Shaping a minibinder against a Stenotrophomonas histidine kinase

A lone phenylalanine sits among the many leucines of this binding site, with charged side chains around its edges. The site belongs to a histidine kinase from the Stenotrophomonas maltophilia group, and the sequence used may be just one of its domains.

Target sequence: MNKLLDDLLAYSRSKLGDGMAIHPVDCDLAQSLGEEVELLRAALHHVPIKYEAEGDARGCFDASSLREAVHNLTTNAAKYGEHGTDVRISLEGLVDQIMITVSNTGAELSDEAFNSLFDPLRRGSHNASQGEHASLGLGLFLVREICHAHRGKVHGRWRDGRTSFVITLPKNAD

Starting 63-residue minibinder: SDRAAARERLRRLVESFVEHFERFLRRARGGGSISAASIERQLRRFQRRGFVLVALLRRLRNQ

Predicted complex (target, then binder):
Amino acid sequence: MNKLLDDLLAYSRSKLGDGMAIHPVDCDLAQSLGEEVELLRAALHHVPIKYEAEGDARGCFDASSLREAVHNLTTNAAKYGEHGTDVRISLEGLVDQIMITVSNTGAELSDEAFNSLFDPLRRGSHNASQGEHASLGLGLFLVREICHAHRGKVHGRWRDGRTSFVITLPKNAD
Amino acid sequence: SDRAAARERLRRLVESFVEHFERFLRRARGGGSISAASIERQLRRFQRRGFVLVALLRRLRNQ
């Protein structure tokens, strides 16, 4: 274990910079996320998924990484959402930024509970407890890193019986 | 104890990542109907997950 971790560290120092690598290109996120939603509907066919896009979501983005972020948020919403309820994905193109919201019906979560969901190393984290799927259980931490690479952010909130994860990022990299 | 538990969870995450990556490589080499675009998409996902594992390791060593 220590040798494997040390090798990854050495590789990261020699090959990777301080942040996650992304490859932004001009694209339309409404189309890119629509394609991801179709894949998610096929994979999660027992969970209704609703997708709405409004405004102009064109900009300079790494669509592959943002599709992975939405994938992770949506699988979490499906896993922890109330049985028989839908997962909602909204994309809003604003003047200088886009906002992506993934929500599900569920019990209220405190700010502390939301913060713990982003830490896969914390005891009781649903990401850390999944054994053979542990690399896939990095979900919310990976979403945060993808957002930071786009100079954006992600946060969770609970309101009126719904848990929402909200991504906000600028349309263009400086 | 908390640090040791966090290190053990990271070890499991790394082992699972390696297992999933090796399984993907076998499928890509086995001559299945996996397209070049699908291979590229999956490689990018593994690259991002690898970055995250390293970031978590750096956090543990800096605590």

That phenylalanine is target F141, which the binder approaches with its second helix. A script chooses the binder mutations, and each variant is built on and compared with the current lead, initially the starting design. Every structure here, and every gain, loss or tie, is computed rather than measured.

1. Problem: What do F51Y+L53D do to the second helix? Solution: They are expected to hurt badly. In the lead, binder F51 rests against target L16, G19 and M20, and binder L53 against target L138. The variant has no reliable pose. Putting a charged aspartate beside a leucine is a plausible cause, though the mutations are not separated here.

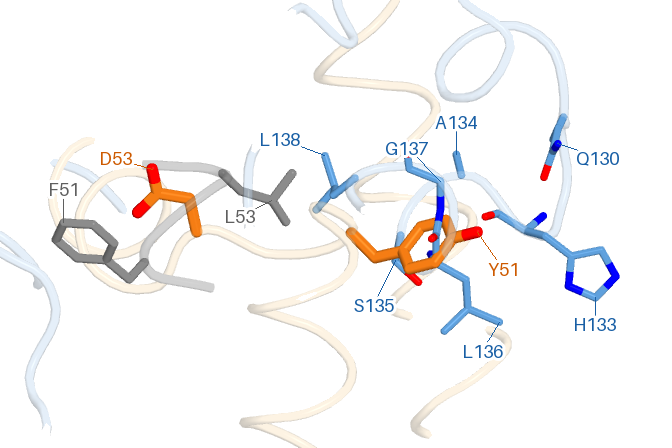
F51Y+L53D laid onto the earlier pose near target L136, G137 and L138, with old side chains gray, new ones orange and target residues blue. Only one of the repeated predictions is pictured each time, with dashes for its possible hydrogen bonds; only those that persist from model to model count as bonds in the text.

2. Problem: How does H20T+R48F fare? Solution: Predicted affinity falls. Binder R48 lies against target M20, S65 and I146, hydrogen-bonds to target S64 and forms a salt bridge with target E68. Phenylalanine fills a similar spot without either polar link. Position 20, on the first helix, only grazes the target before and after. A poorly fitting ring may be the trouble, but either mutation could contribute.

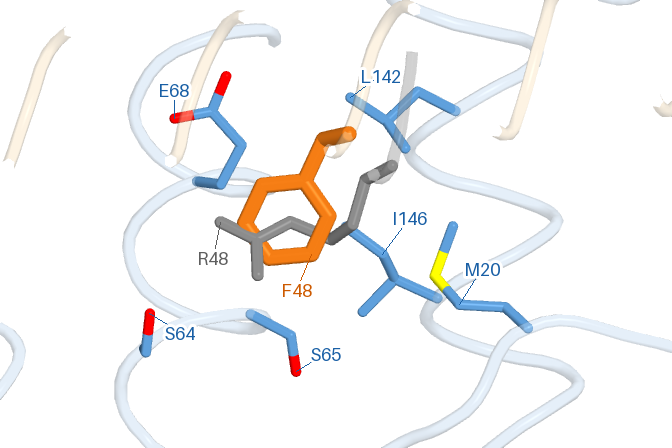
R48F with target M20, S64, S65, E68, L142 and I146.

3. Problem: What about R9K+R48L? Solution: Predicted affinity holds steady. Binder K9, on the first helix, still touches target L121, and its backbone hydrogen bond moves from that residue to target R122. Leucine at 48 nestles against target M20, S65, E68 and L142. The salt bridge is therefore dispensable in this combination, although a new one between binder D2 and target R123 may compensate.

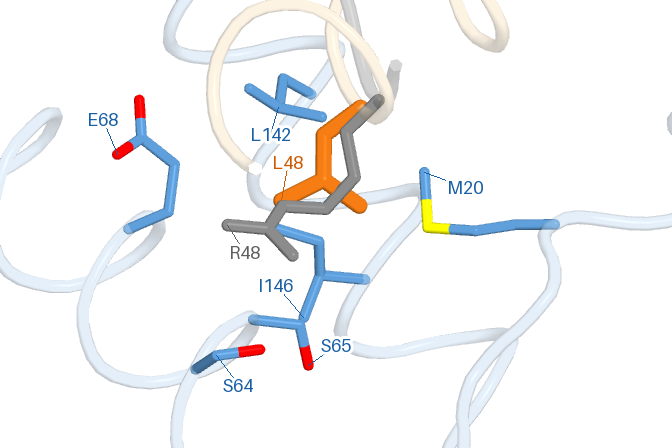
R48L with target M20, S64, S65, E68, L142 and I146.

4. Problem: What happens with R12N+L57I? Solution: The pair is expected to make little difference. Binder position 12 has no lasting contact either way, while isoleucine at 57 loosens the leucine's contact with target L9. Neither original side chain seems essential.

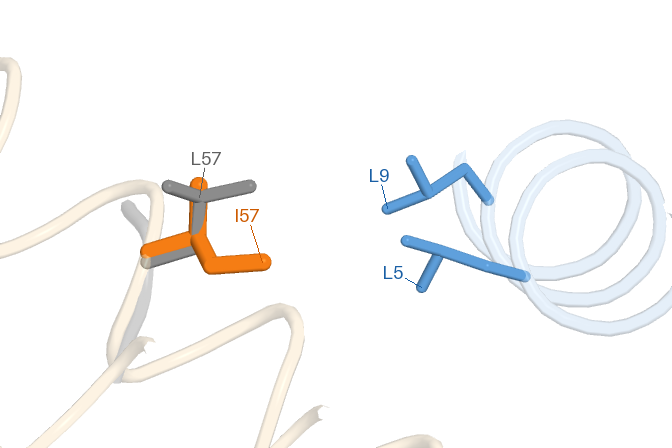
L57I beside target L5 and L9.

5. Problem: How does the model judge L10M+R48K? Solution: This is a much poorer predicted binder. Methionine at 10 keeps the contact with target L121. Lysine at 48 stays positive, yet loses the hydrogen bond to target S64, the salt bridge to target E68 and the contacts with target M20 and I146. It may offer neither arginine's reach nor leucine's nonpolar fit, though L10M could share the cost.

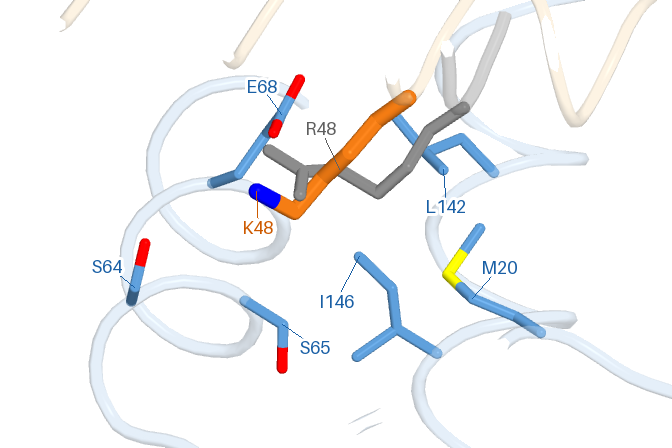
R48K with target M20, S64, S65, E68, L142 and I146.

6. Problem: What comes of R9H+V52Y? Solution: By the model, the variant is far less likely to bind. No dependable pose emerges. In the lead, binder V52 sits among target L138, F141, L142 and E145, where a tyrosine may be too large. Replacing binder R9 also puts its hold on the target L121 loop at risk.

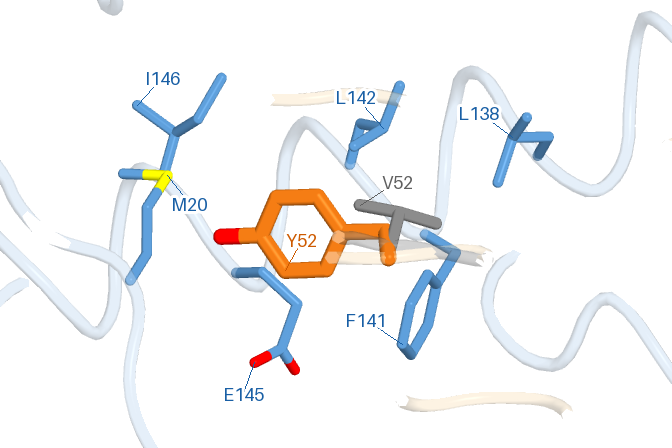
V52Y among target L138, F141, L142 and E145.

7. Problem: Where does R48K+R58F leave the design? Solution: It is expected to reduce affinity. Lysine at 48 again misses arginine's polar links. Further along the second helix, phenylalanine at 58 trades a hydrogen bond to target S12 for contact with target R13 and L16. Two losses with different partners cast suspicion on the lysine.

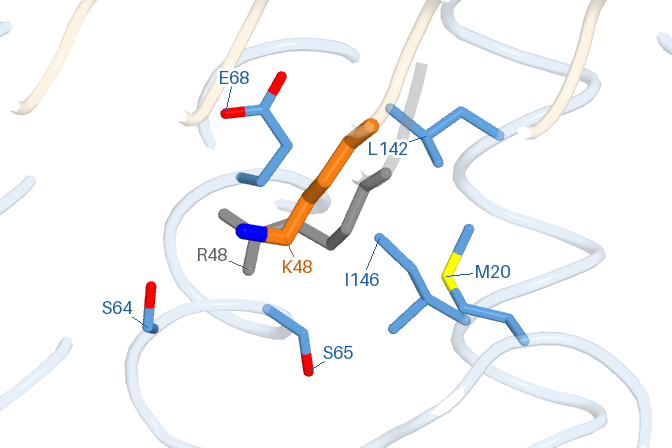
R48K with target M20, S64, S65, E68, L142 and I146.

8. Problem: What do R11N+F17Y do to the first helix? Solution: Predicted affinity stays about level. Neither original residue touches the target consistently. Binder N11 picks up target M1, while binder Y17 stays unengaged, so these changes appear peripheral.

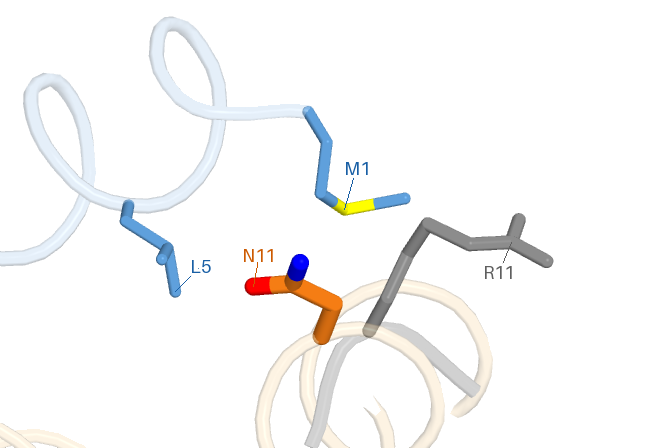
R11N near target M1 and L5.

9. Problem: How does H20Y+L53Y turn out? Solution: These mutations are expected to hurt. Position 20 loses its faint contact with target S135 and L136. Tyrosine at 53 still meets target L138, but binder V52 loses target E145 and binder L57 loses target L9. The larger ring may be nudging its neighbours out of place.

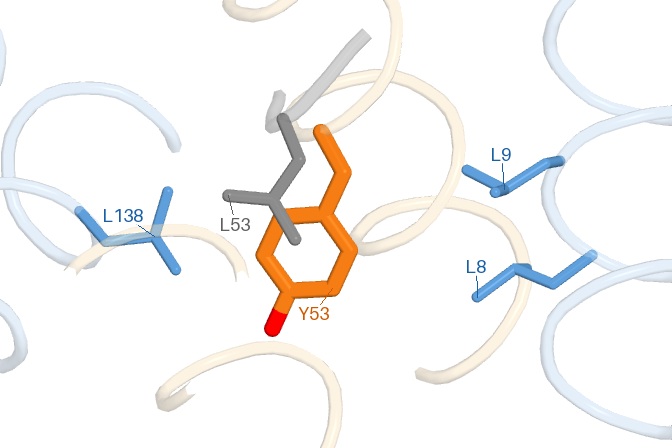
L53Y with target L8, L9 and L138.

10. Problem: What is the effect of R9L+R12K? Solution: Predicted affinity drops sharply. Leucine at 9 touches target A134 instead of target L121 and R123, and its side chain cannot hydrogen-bond to the loop's backbone. Lysine at 12 merely brushes target A134. Since position 12 tolerated asparagine earlier, R9L is the likelier cause.

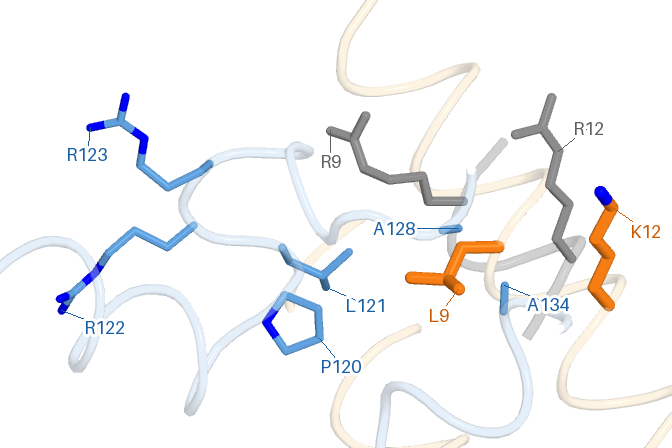
R9L+R12K near target L121, R122, R123 and A134.

11. Problem: How does S16D+F51Y compare? Solution: It is about as good a predicted binder as the current lead. Binder Y51 keeps the ring against target L16, G19 and M20, and adds a hydrogen bond to the M20 backbone. Aspartate at 16 gives up serine's bond to the backbone of target S135. The two effects may cancel, and tyrosine's acceptability here points to L53D as the first variant's problem.

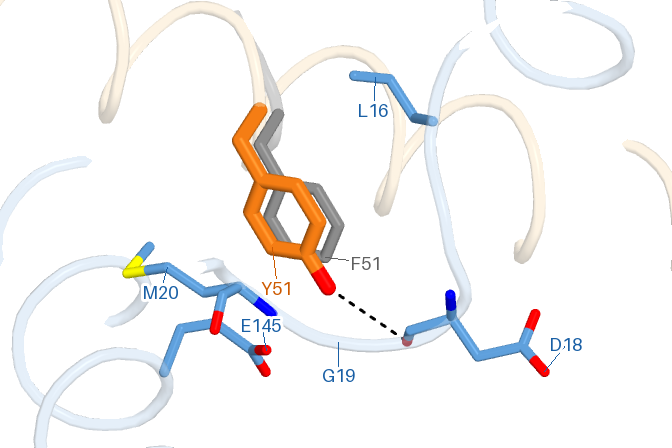
F51Y beside target L16, G19 and M20.

12. Problem: What follows from R48K+F51Q? Solution: The variant is much less likely to bind, by the model. Its placement is too uncertain to read contacts from. Both original side chains lean on target M20, so changing them together may strip that patch of its cover.

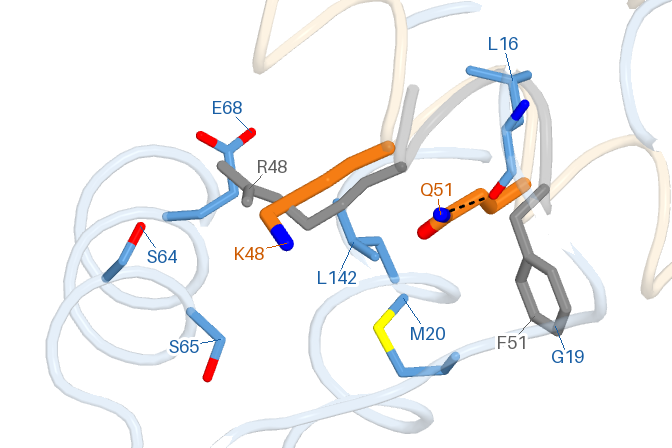
R48K+F51Q near target L16, M20, S64 and E68.

13. Problem: What does the model make of R9E+F17I? Solution: The pair is expected to reduce affinity greatly. Again the pose is unreliable. Glutamate might seem a good partner for target R123, but it cannot donate the backbone hydrogen bond that binder R9 makes. Binder F17 has no regular target contact here, though replacing it could disturb the binder's own fold.

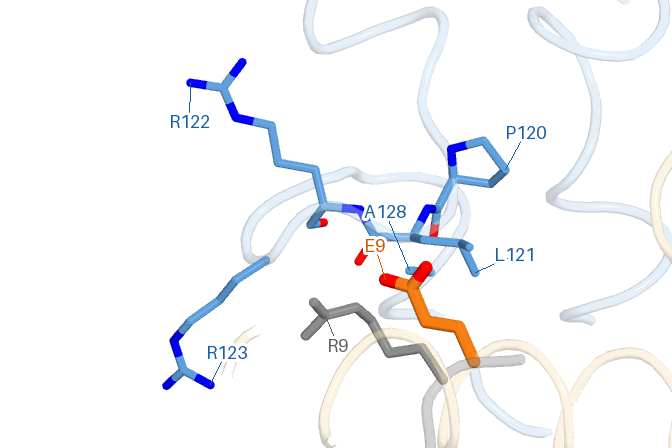
R9E laid onto the earlier pose beside target L121, R122 and R123.

14. Problem: How does L10E+F51Q perform? Solution: It is a poorer predicted binder. Glutamate at 10 lets go of target L121, and glutamine at 51 only skims target M20 and A21. Binder L53 also loses target L138. Two nonpolar side chains have become polar, probably leaving greasy target surface less well covered.

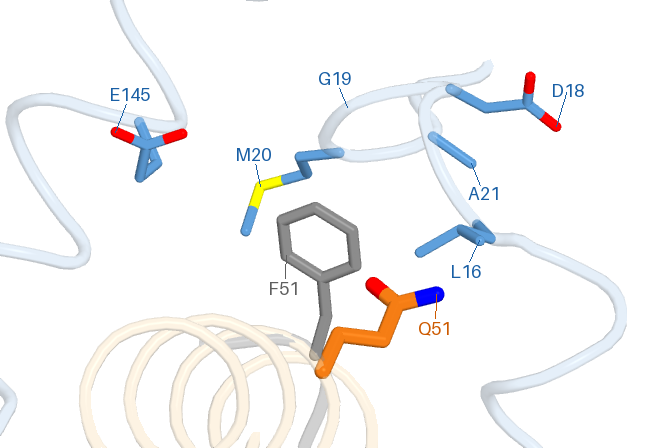
F51Q near target L16, G19, M20 and A21.

15. Problem: What changes with L13F+A55L? Solution: Predicted affinity rises, and this variant becomes the current lead. On the first helix, phenylalanine at 13 keeps target L138 and extends to target P120 and A134. On the second, alanine at 55 hardly reached target F141, whereas leucine meets target L16, F141 and E145. Both seem to fill spare room with nonpolar bulk, and their shares of the gain cannot be separated.

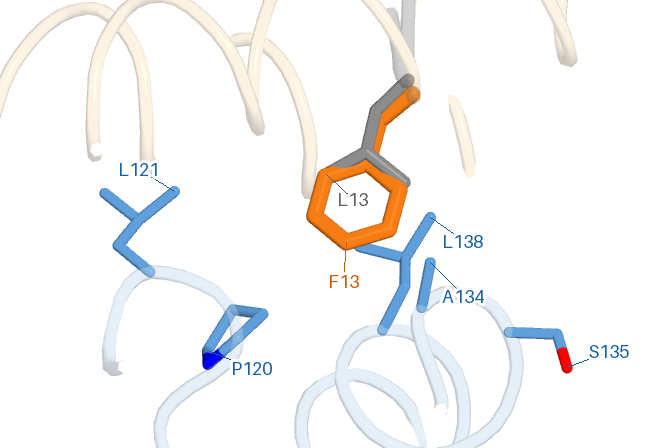
L13F with target P120, L121, A134 and L138.

16. Problem: How does R9L+R61I fare on this lead? Solution: It is expected to hurt severely. Isoleucine at 61 preserves arginine's contact with target L9. Leucine at 9, however, leaves the target L121 loop for target L138, and binder F13 loses target P120 and A134. This second setback with R9L suggests that position 9 helps seat the first helix.

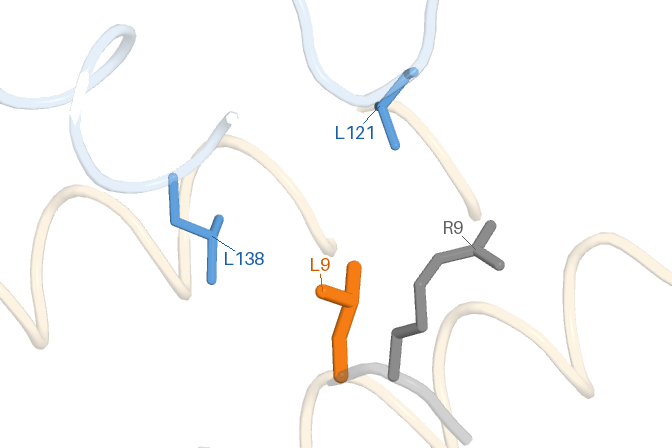
R9L near target L121 and L138, with the old binder laid onto the new pose.

17. Problem: What do F51Y+L57E bring? Solution: They are expected to enhance affinity, and both carry forward into the current lead. Tyrosine again adds a hydrogen bond to the backbone of target M20. Glutamate at 57 gives up the contact with target L5 that leucine makes in the previous lead, while binder F17 and V18 now reach target L5 and binder F21 reaches target L4. Either the new bond or this rearrangement could explain the gain.

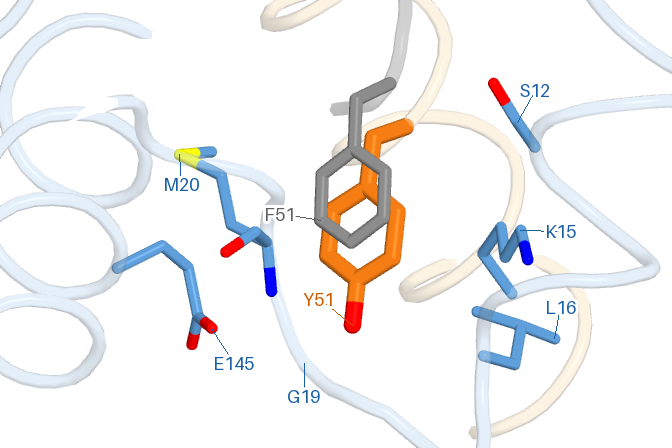
F51Y beside target L16, G19 and M20.

18. Problem: What is the result of E22D+F46Y? Solution: Predicted affinity is essentially unchanged. The shorter acid at 22 loses a marginal contact with target N2, and either ring at 46 only grazes target L8. Both positions appear to lie on the fringe.

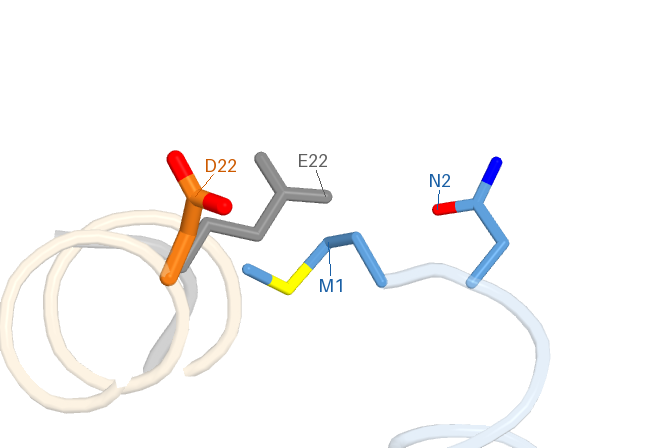
E22D near target M1 and N2.

19. Problem: How does L55M+L56Q play out? Solution: Predicted affinity falls steeply. Methionine at 55 keeps target L16 and F141 but loses target E145. Glutamine at 56 hydrogen-bonds to the backbone of target P120, yet abandons leucine's contacts with target L121 and F141. The pose shifts, and binder R9 and F13 both lose target L121. One new hydrogen bond apparently cannot repay that lost packing.

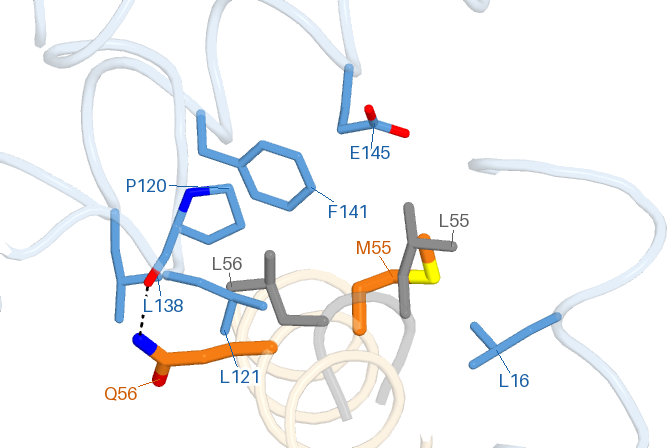
L55M+L56Q with target L16, P120, L121, L138, F141 and E145.

The best design overall is variant 17, carrying L13F+F51Y+A55L+L57E. It is a far better predicted binder than the start, and its interface is modelled with confidence.

Final sequence: SDRAAARERLRRFVESFVEHFERFLRRARGGGSISAASIERQLRRFQRRGYVLVLLERRLRNQ

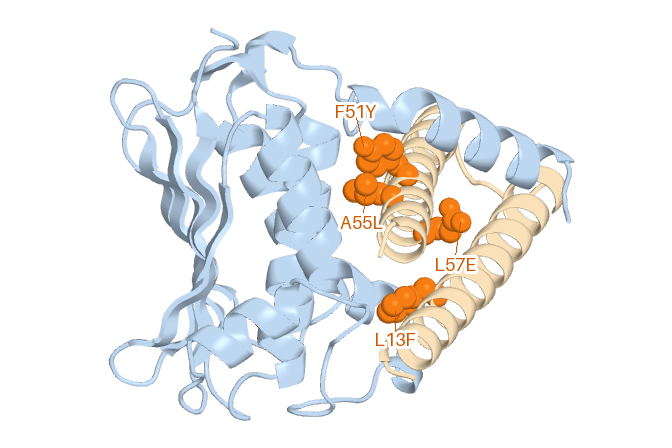
The final complex, with the target pale blue, the binder pale orange and side chains that differ from the start as orange spheres.

What does this target want? The predictions favor a closely fitted nonpolar centre: a small valine at binder position 52 and leucines at 53, 55 and 56, covering target F141 and its neighbours L16, L121, L138 and L142. They also favor phenylalanine at 13, reaching target P120 and A134, and an aromatic at 51 over target M20, where tyrosine can add a backbone hydrogen bond.

At the edges, the model prefers a long, positive side chain at binder position 9, beside the target L121 loop. Arginine suits position 48, facing target S64 and E68, although leucine is tolerated in one pairing, and position 57 need not be nonpolar. The predictions argue against lysine or phenylalanine at 48, tyrosine at 52 or 53, aspartate at 53, glutamine at 51 or 56, and leucine, histidine or glutamate at 9. Because every variant changes two residues, these remain inferences about individual positions.